# Side-chain replacements in a minibinder against RadC

The target is the DNA repair protein RadC.

Target sequence: MMENNFYDGSVTAGIVPNTHFFQEVEVVYKPRKSLGLSSKIRCSRDAFLYIKEFFKSFMSHHEEVWMILLNSCMQIIGSSQVSKGGLEHAFVDVRIIYQTALMAHATGFILVHNHPTGVLHPSKPDEELTKKIVGAGKILDIRLLDHLIISEDTYFSFADEGIIL

Starting minibinder sequence: SRITQTTIYVFEEHLDVFLENMKKGPPELYELIEKSLSQSKEGEERFTAKGKAGNTPVEIIQTLKRREDGSIDYDYIFTFTIIN

Folding the sequences together gives this model.
Amino acid sequence: MMENNFYDGSVTAGIVPNTHFFQEVEVVYKPRKSLGLSSKIRCSRDAFLYIKEFFKSFMSHHEEVWMILLNSCMQIIGSSQVSKGGLEHAFVDVRIIYQTALMAHATGFILVHNHPTGVLHPSKPDEELTKKIVGAGKILDIRLLDHLIISEDTYFSFADEGIIL
Amino acid sequence: SRITQTTIYVFEEHLDVFLENMKKGPPELYELIEKSLSQSKEGEERFTAKGKAGNTPVEIIQTLKRREDGSIDYDYIFTFTIIN
Repeated sequence: MMENNFYDGSVTAGIVPNTHFFQEVEVVYKPRKSLGLSSKIRCSRDAFLYIKEFFKSFMSHHEEVWMILLNSCMQIIGSSQVSKGGLEHAFVDVRIIYQTALMAHATGFILVHNHPTGVLHPSKPDEELTKKIVGAGKILDIRLLDHLIISEDTYFSFADEGIIL
Repeated sequence: SRITQTTIYVFEEHLDVFLENMKKGPPELYELIEKSLSQSKEGEERFTAKGKAGNTPVEIIQTLKRREDGSIDYDYIFTFTIIN
């Protein structure tokens, strides 16, 4: 009943229904755009390019804290938001970080947050949180591999700056 | 009684790594994850599977998020709800 449009090879006609009477319907599916992202994290830039996709809608508006979950081969398992709301900055419960890593059976993770102002230098609270998480990771054998502070175009890495080993 | 939720965002290109990693845990939880994936249907944005890991109730919610043009923004959102 339905005719395919051969000339438009870039559009996949949907399938056709199996109804017995009826219909002329053009169905257009738009496949997900491939992001071309690395499956492994080899450097801080790989992590930045992957995680910025989650921050695009709020990068300049408010602060969120996210984690990238990694296996022992540095492959990305997934990511999770670990911050809770606040008027000026997000609150981080370290228990939520490790609950999430344990759920995913991750052996390591990268912590990421933005400064809506675009200032990349870590605050004193950022440094204190990072030190706390490094300590917790040693006890639980789930390593904090890096902490990124990001903006639209660039980032600060605690590991690149030699603050986390 | 406490309710604990964990949400993990997974792109399609990372799904195999995610599934492989979840196999390291309780088999009943992995079966719920697979059930949530098999219950997804074209046009639905939220799929729920409920069950138990041992005697602990677990709910898995898988969510698709779509962009304005209809394409999927994230491929999978897994929310694990555990009641202790």

All structures here are computed, and each variant is judged by its predicted interface rather than by a measured affinity.

## Phe18Glu + Phe80His

With Phe18Glu + Phe80His, the modelled interface deteriorates sharply relative to the starting design, which is the template until a variant surpasses it. In the template, Phe18 in the binder's first helix packs against target Ile77, and Phe80 in its fourth strand rests on target Met103. The variant yields no reliable bound arrangement. Charged or polar groups probably suit these hydrophobic partners poorly, although the effects of the two replacements cannot be separated.

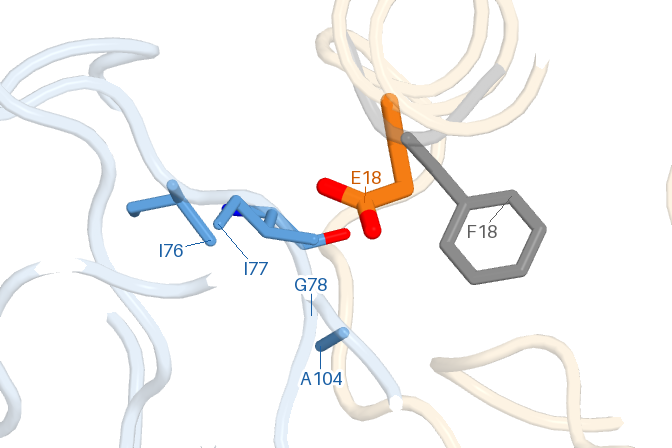
Phe18Glu is laid onto the template pose near target Ile76, Ile77, Gly78 and Ala104, with the old side chain gray, the new one orange and target residues blue. Only one of the repeated predictions is pictured each time, with dashes for its possible hydrogen bonds; only those that persist from model to model count as bonds in the text.

## Asn21Glu + Phe80Gln

Asn21Glu + Phe80Gln scores below the template. Asn21, in the binder's first helix, lies against target Ile77 and hydrogen-bonds to the backbone of target Ala104 and His105. The variant adopts a different pose, in which Glu21 keeps the Ile77 contact but bonds to target Asn71 instead. Gln80 still reaches target Met103, though with less nonpolar surface than a phenyl ring. Either the lost backbone bonds or the lost ring could account for the decline.

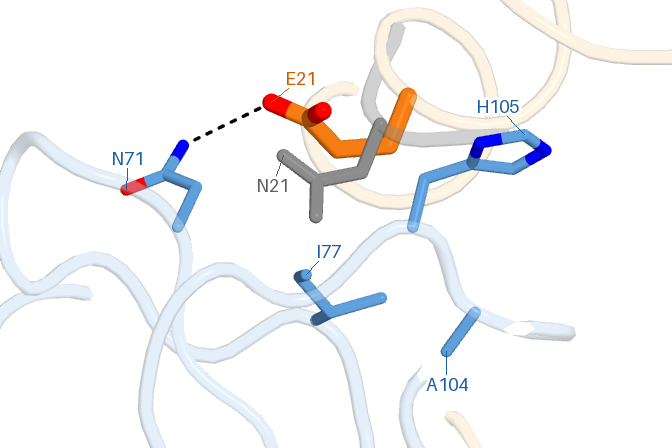
Asn21Glu is shown with target Asn71, Ile77, Ala104 and His105, with the old binder laid onto the new pose.

## Glu13Tyr + His14Asn

The modelled interaction gets much weaker with Glu13Tyr + His14Asn. Both positions lie in the binder's first helix, where Glu13 forms a salt bridge with target Arg32 and His14 sits against target Ser39, Tyr50 and Ile76. The variant cannot be placed on the target with confidence. Tyrosine lacks the charge for the salt bridge, and asparagine may be too small to fill the space of the histidine ring.

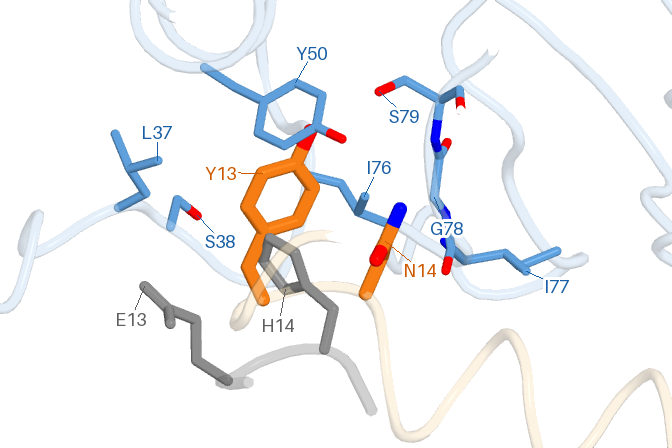
Glu13Tyr + His14Asn is laid onto the template pose near target Leu37, Ser38, Tyr50 and Ile76 to Ser79.

## Tyr9Lys + His14Ser

Tyr9Lys + His14Ser is predicted to diminish binding greatly. Tyr9, in the binder's first strand, packs against target Phe54, Trp66 and Ser79, and its backbone pairs with that of Ser79. In the variant, the binder moves to another stretch of the target. Lys9 contacts target Glu26 and Val28, forms a salt bridge with Glu26, and pairs its backbone with target Val27 and Tyr29. Ser14 also meets Tyr29, while binder Met22 leaves target Met103. These new contacts apparently cannot make up for the packing that the two rings provided.

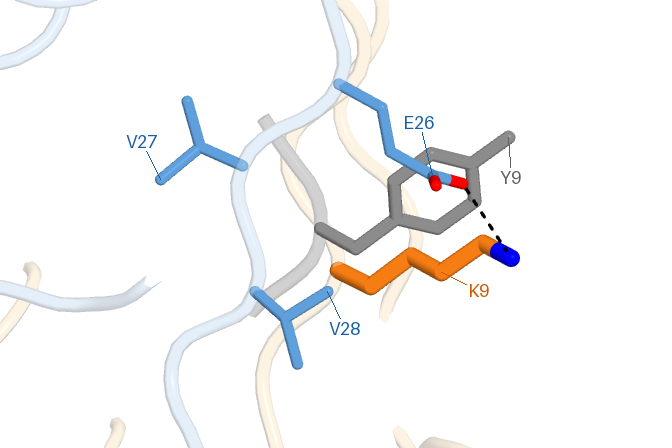
Tyr9Lys is shown with target Glu26, Val27 and Val28, with the old binder laid onto the new pose.

## Phe18Tyr + Asn21Asp

The Phe18Tyr + Asn21Asp pair is expected to hurt. The pose shifts, but Tyr18 rests on target Ile77 as Phe18 does. Asp21 touches target Ile77 and His105 without the hydrogen bonds to the backbone of target Ala104 and His105. Unlike the asparagine amide, a carboxylate cannot donate a hydrogen bond to a backbone carbonyl. This could explain why both Asp21 and Glu21 lose these bonds, although the added hydroxyl at position 18 may share in the decline.

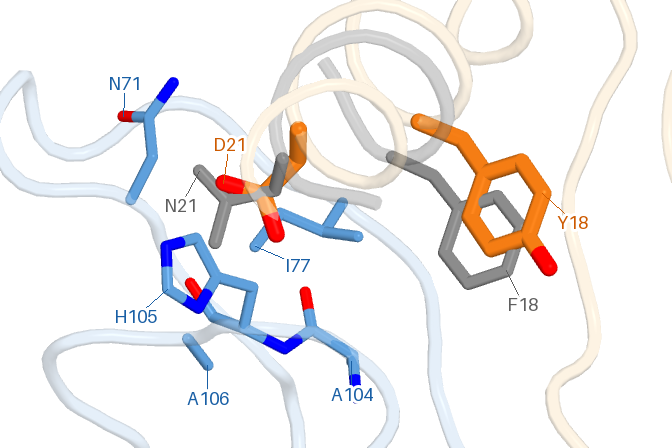
Phe18Tyr + Asn21Asp is shown with target Asn71, Ile77, Ala104, His105 and Ala106.

## Tyr9Ala + Met22Pro

Tyr9Ala + Met22Pro scores far below the template and gives no dependable pose. Alanine removes the ring that binder Tyr9 sets against target Phe54 and Trp66. Met22, in the binder's first helix, covers target Met103 and Ala104. Proline has less reach and lacks the backbone NH needed for helical hydrogen bonding, so it may disturb the helix as well as the contact. Either replacement could be damaging alone.

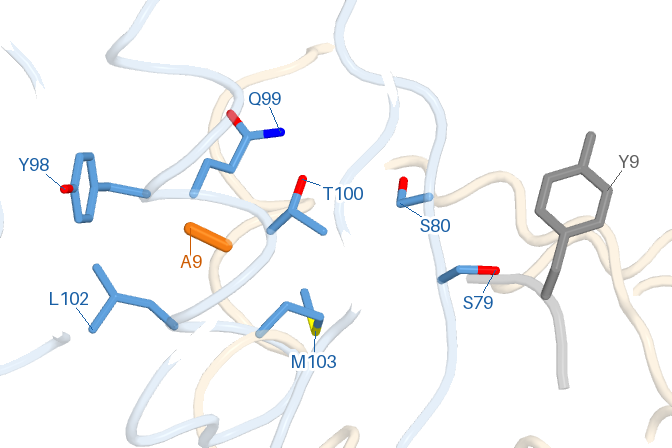
Tyr9Ala is laid onto the template pose, with target Ser79, Ser80, Gln99, Thr100 and Met103 among the residues drawn.

## Tyr9Leu + Glu13Leu

Under Tyr9Leu + Glu13Leu, the modelled interface deteriorates severely. The binding mode is too uncertain to assign new contacts. Leu13 cannot form the salt bridge with target Arg32, and Leu9, though hydrophobic, offers no flat aromatic face to target Phe54 and Trp66. The poor results with lysine, alanine and leucine suggest that binder position 9 needs a ring, with the caveat that each comes with another replacement.

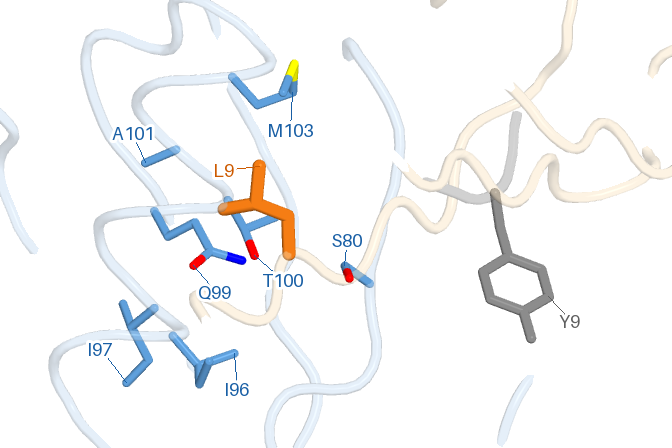
Tyr9Leu is laid onto the template pose, with target Ser80, Ile96, Gln99, Thr100 and Met103 among the residues drawn.

## Ser40Gln + Asp73Asn

With Ser40Gln + Asp73Asn, the modelled interface improves, and this variant becomes the template. Both positions are in binder loops, and neither original residue has a stable contact with the target. Gln40 now grazes target Tyr29, and Asn73, which removes a negative charge, brushes target Arg32 and Lys33. The pose shifts, and binder Asp75 loses its salt bridge with Arg32. Such marginal new contacts do not explain the gain, which cannot be assigned to either replacement.

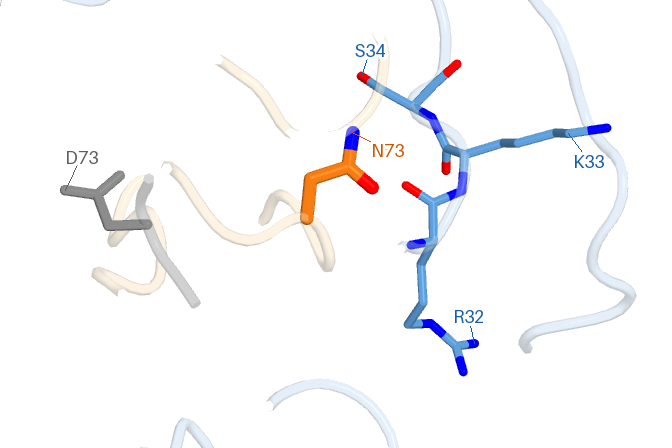
Asp73Asn is shown with target Arg32, Lys33 and Ser34, with the old binder laid onto the new pose.

## Thr7Leu + Glu42His

Thr7Leu + Glu42His makes the modelled interaction weaker than that of the new template. Leu7, in the binder's first strand, preserves the backbone hydrogen bond that Thr7 makes to target Ser80. Loop position 42 has no lasting target contact with either side chain. The pose shifts, and target Arg32 gains packing from binder Phe11 and a salt bridge with binder Glu13. The contacts leave the decline unexplained, though β-branched threonine may support the strand better than leucine does.

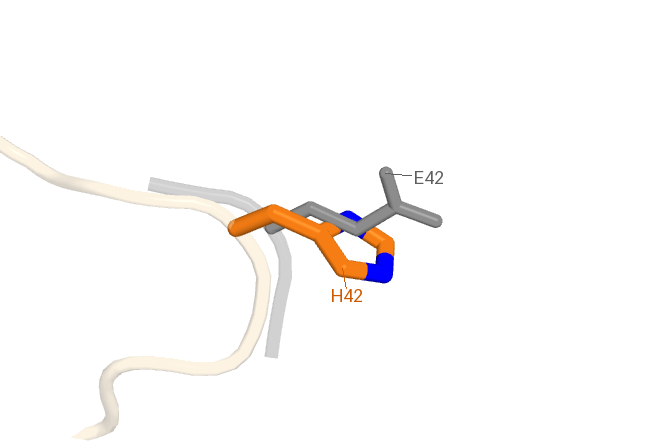
Glu42His is shown with the old binder laid onto the new pose and no target residue close enough to draw.

## Met22Leu + Tyr74Val

Met22Leu + Tyr74Val is predicted to diminish binding. Where Met22 packs against target Met103 and Ala104, Leu22 makes only glancing contact with Met103. In the binder's fourth strand, Val74 meets target Phe54, whereas Tyr74 has no steady partner in the current template. As the pose shifts, binder Glu13 reaches target Leu37, binder Ile82 reaches Met103, and binder Asp75 regains its salt bridge with target Arg32. Binder His14, however, loses target Ser39. The added contacts may matter less than those lost at positions 14 and 22, where the long, flexible methionine seems to fit better than leucine.

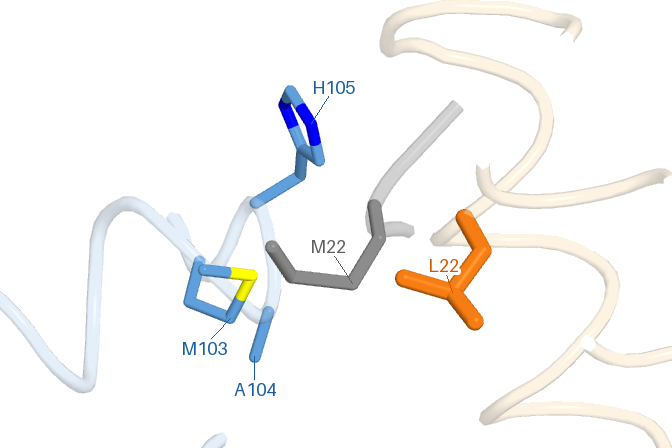
Met22Leu is shown with target Met103, Ala104 and His105.

## Leu29Phe + Ile72Leu

Leu29Phe + Ile72Leu scores about level with the template and is not carried forward. In the binder's second helix, the larger Phe29 packs against target Met103, which Leu29 only skims. Loop residue Leu72 gives up the contact that Ile72 makes with target Arg32. The gain and loss may cancel, or neither may matter much.

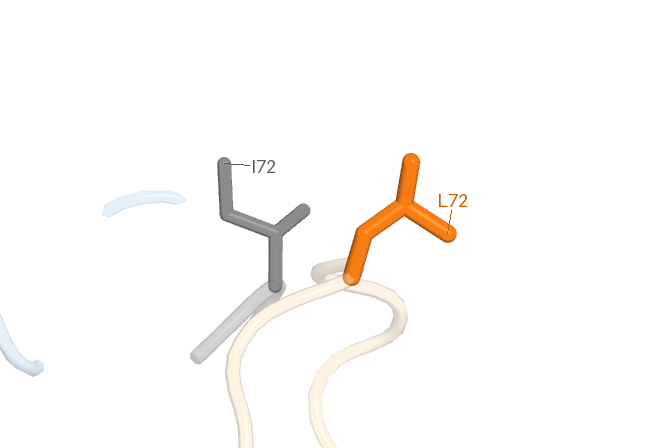
Ile72Leu is shown with the old binder laid onto the new pose and no target residue within drawing range.

## Val17Tyr + Gly70Val

The modelled interface deteriorates with Val17Tyr + Gly70Val. Val17, in the binder's first helix, fits against target Gln75 and Ile77. The bulkier Tyr17 keeps Gln75 but trades Ile77 for target Ser39. The pose shifts, and binder His14 loses a hydrogen bond that it makes to the backbone of target Ser38 in the template. Position 70 has no stable target contact before or after. A compact side chain may seat the helix better on Ile77, or valine may strain a loop that benefits from glycine's flexibility.

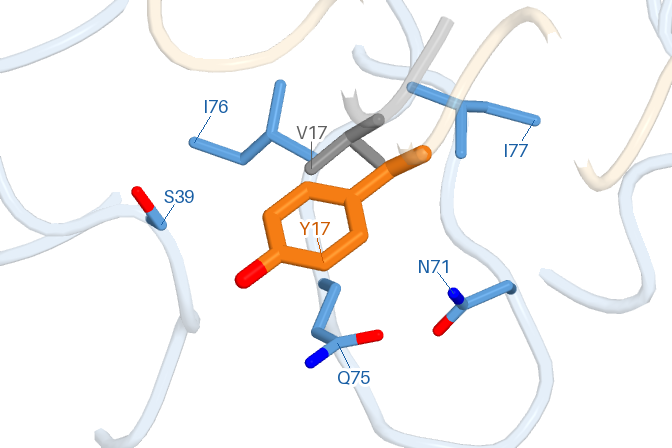
Val17Tyr is shown with target Ser39, Asn71, Gln75, Ile76 and Ile77.

## Arg66Leu + Phe80Tyr

Arg66Leu + Phe80Tyr is expected to hurt considerably. Position 66, in the binder's third strand, holds no steady target contact with either residue, and Tyr80 packs against target Met103 as Phe80 does. The pose shifts, and binder Phe11 picks up target Leu35. The contacts do not account for so large a decline. Histidine, glutamine and tyrosine are all more polar than phenylalanine and all appear in poorer variants, which hints that position 80 prefers a nonpolar side chain, but none is tested alone.

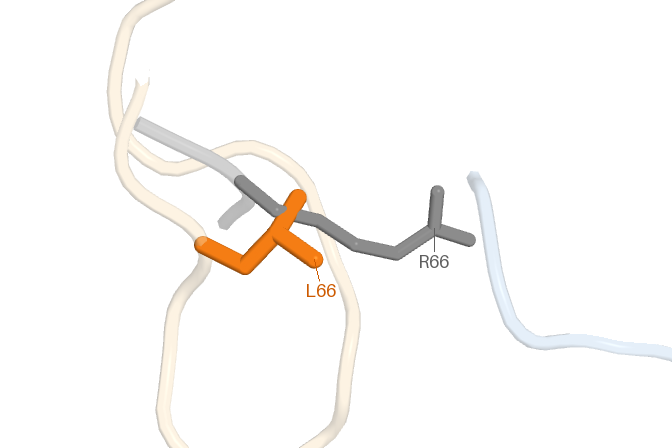
Arg66Leu is shown with the old binder laid onto the new pose and no target residue near enough to appear.

## Ala53Val + Ile72Ser

Ala53Val + Ile72Ser is predicted to boost binding, and the variant becomes the template. Position 53, in the binder's second strand, has no consistent target contact before or after. Ser72 drops the packing of Ile72 against target Arg32, and in the shifted pose binder His14 loses its bond to the backbone of target Ser38. The contacts therefore offer no explanation for the gain. Valine may stabilize the strand, and serine may suit an exposed loop. Since Leu72 also gives up Arg32 without a net penalty, that contact looks dispensable.

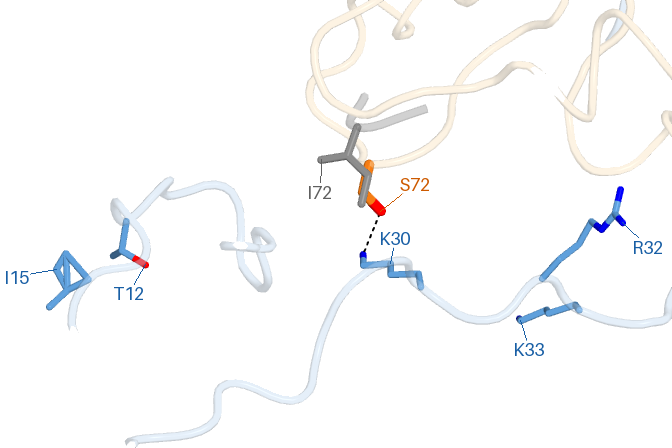
Ile72Ser is shown with target Thr12, Ile15, Lys30, Arg32 and Lys33.

## Asp16Glu + Lys24His

With Asp16Glu + Lys24His, the modelled interaction is essentially unchanged, so the template is kept. Both positions are in the binder's first helix. Position 16 remains acidic and without a steady partner, while His24 loses the contact between Lys24 and target His105. Binder Met22 moves from target Met103 to His105, and binder Tyr9 adds packing against target Ser79. These rearrangements may offset the loss.

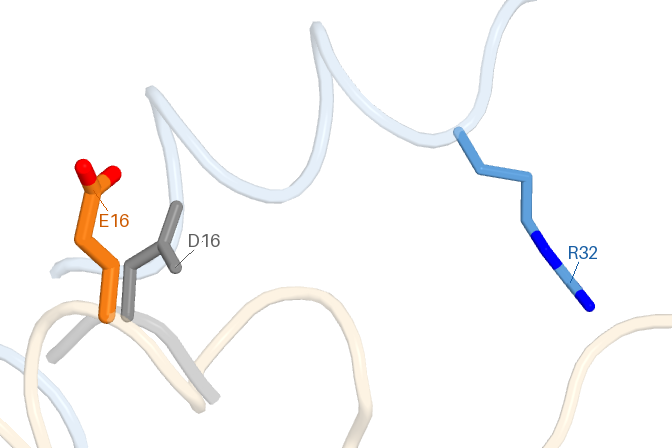
Asp16Glu is shown with target Arg32.

## The overall best design

The best design carries Ser40Gln + Ala53Val + Ile72Ser + Asp73Asn. It scores above the starting design, and its interface is predicted with confidence. None of the four replaced residues makes a steady target contact in this model, so their benefit is probably indirect.

Final sequence: SRITQTTIYVFEEHLDVFLENMKKGPPELYELIEKSLSQQKEGEERFTAKGKVGNTPVEIIQTLKRREDGSSNYDYIFTFTIIN

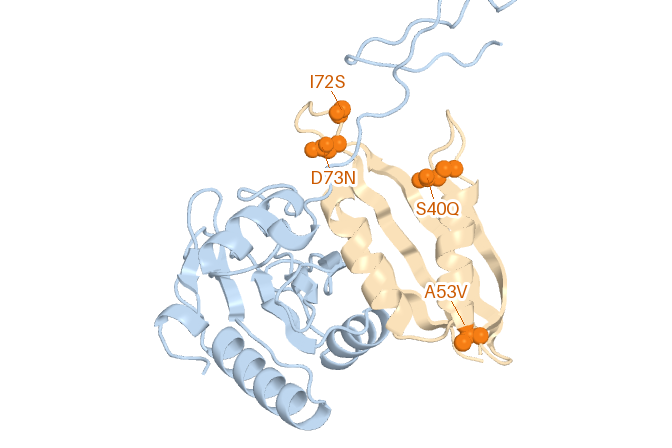
The final complex is shown with the target in pale blue, the binder in pale orange and the side chains that differ from the start as orange spheres.

## What the predictions favor against RadC

The predictions favor a binder strand and helix that together cover a largely hydrophobic target surface. In the strand, the backbones of Thr7 and Tyr9 hydrogen-bond to target Ser80 and Ser79. Thr6 packs against target Thr100 and Met103, and aliphatic Ile8 against target Leu69, Gly78 and Ala104. Aromatic rings meet the target's own aromatics, with Tyr9 on Phe54 and Trp66, and Phe11 on Tyr50, Glu53 and Phe54. Positions 6, 8 and 11 are never varied, so their support is structural only.

In the helix, the favored residues are His14 against target Ser39, Tyr50 and Ile76, with compact Val17 and nonpolar Phe18 on target Ile77. The neutral amide of Asn21 bonds to the backbone of target Ala104 and His105, while flexible Met22 covers target Met103 and Ala104. Phe80, from the binder's fourth strand, adds nonpolar packing on Met103.

The models argue against removing the rings at binder positions 9 and 14, placing an acid at 21, adding bulk at 17, putting proline or leucine at 22, or adding polarity at 18 and 80. Because replacements always come in pairs, each of these preferences is an inference. Contacts with target Arg32 appear optional, since the best design holds none, and the predicted gains come from changing peripheral positions while leaving the central residues intact.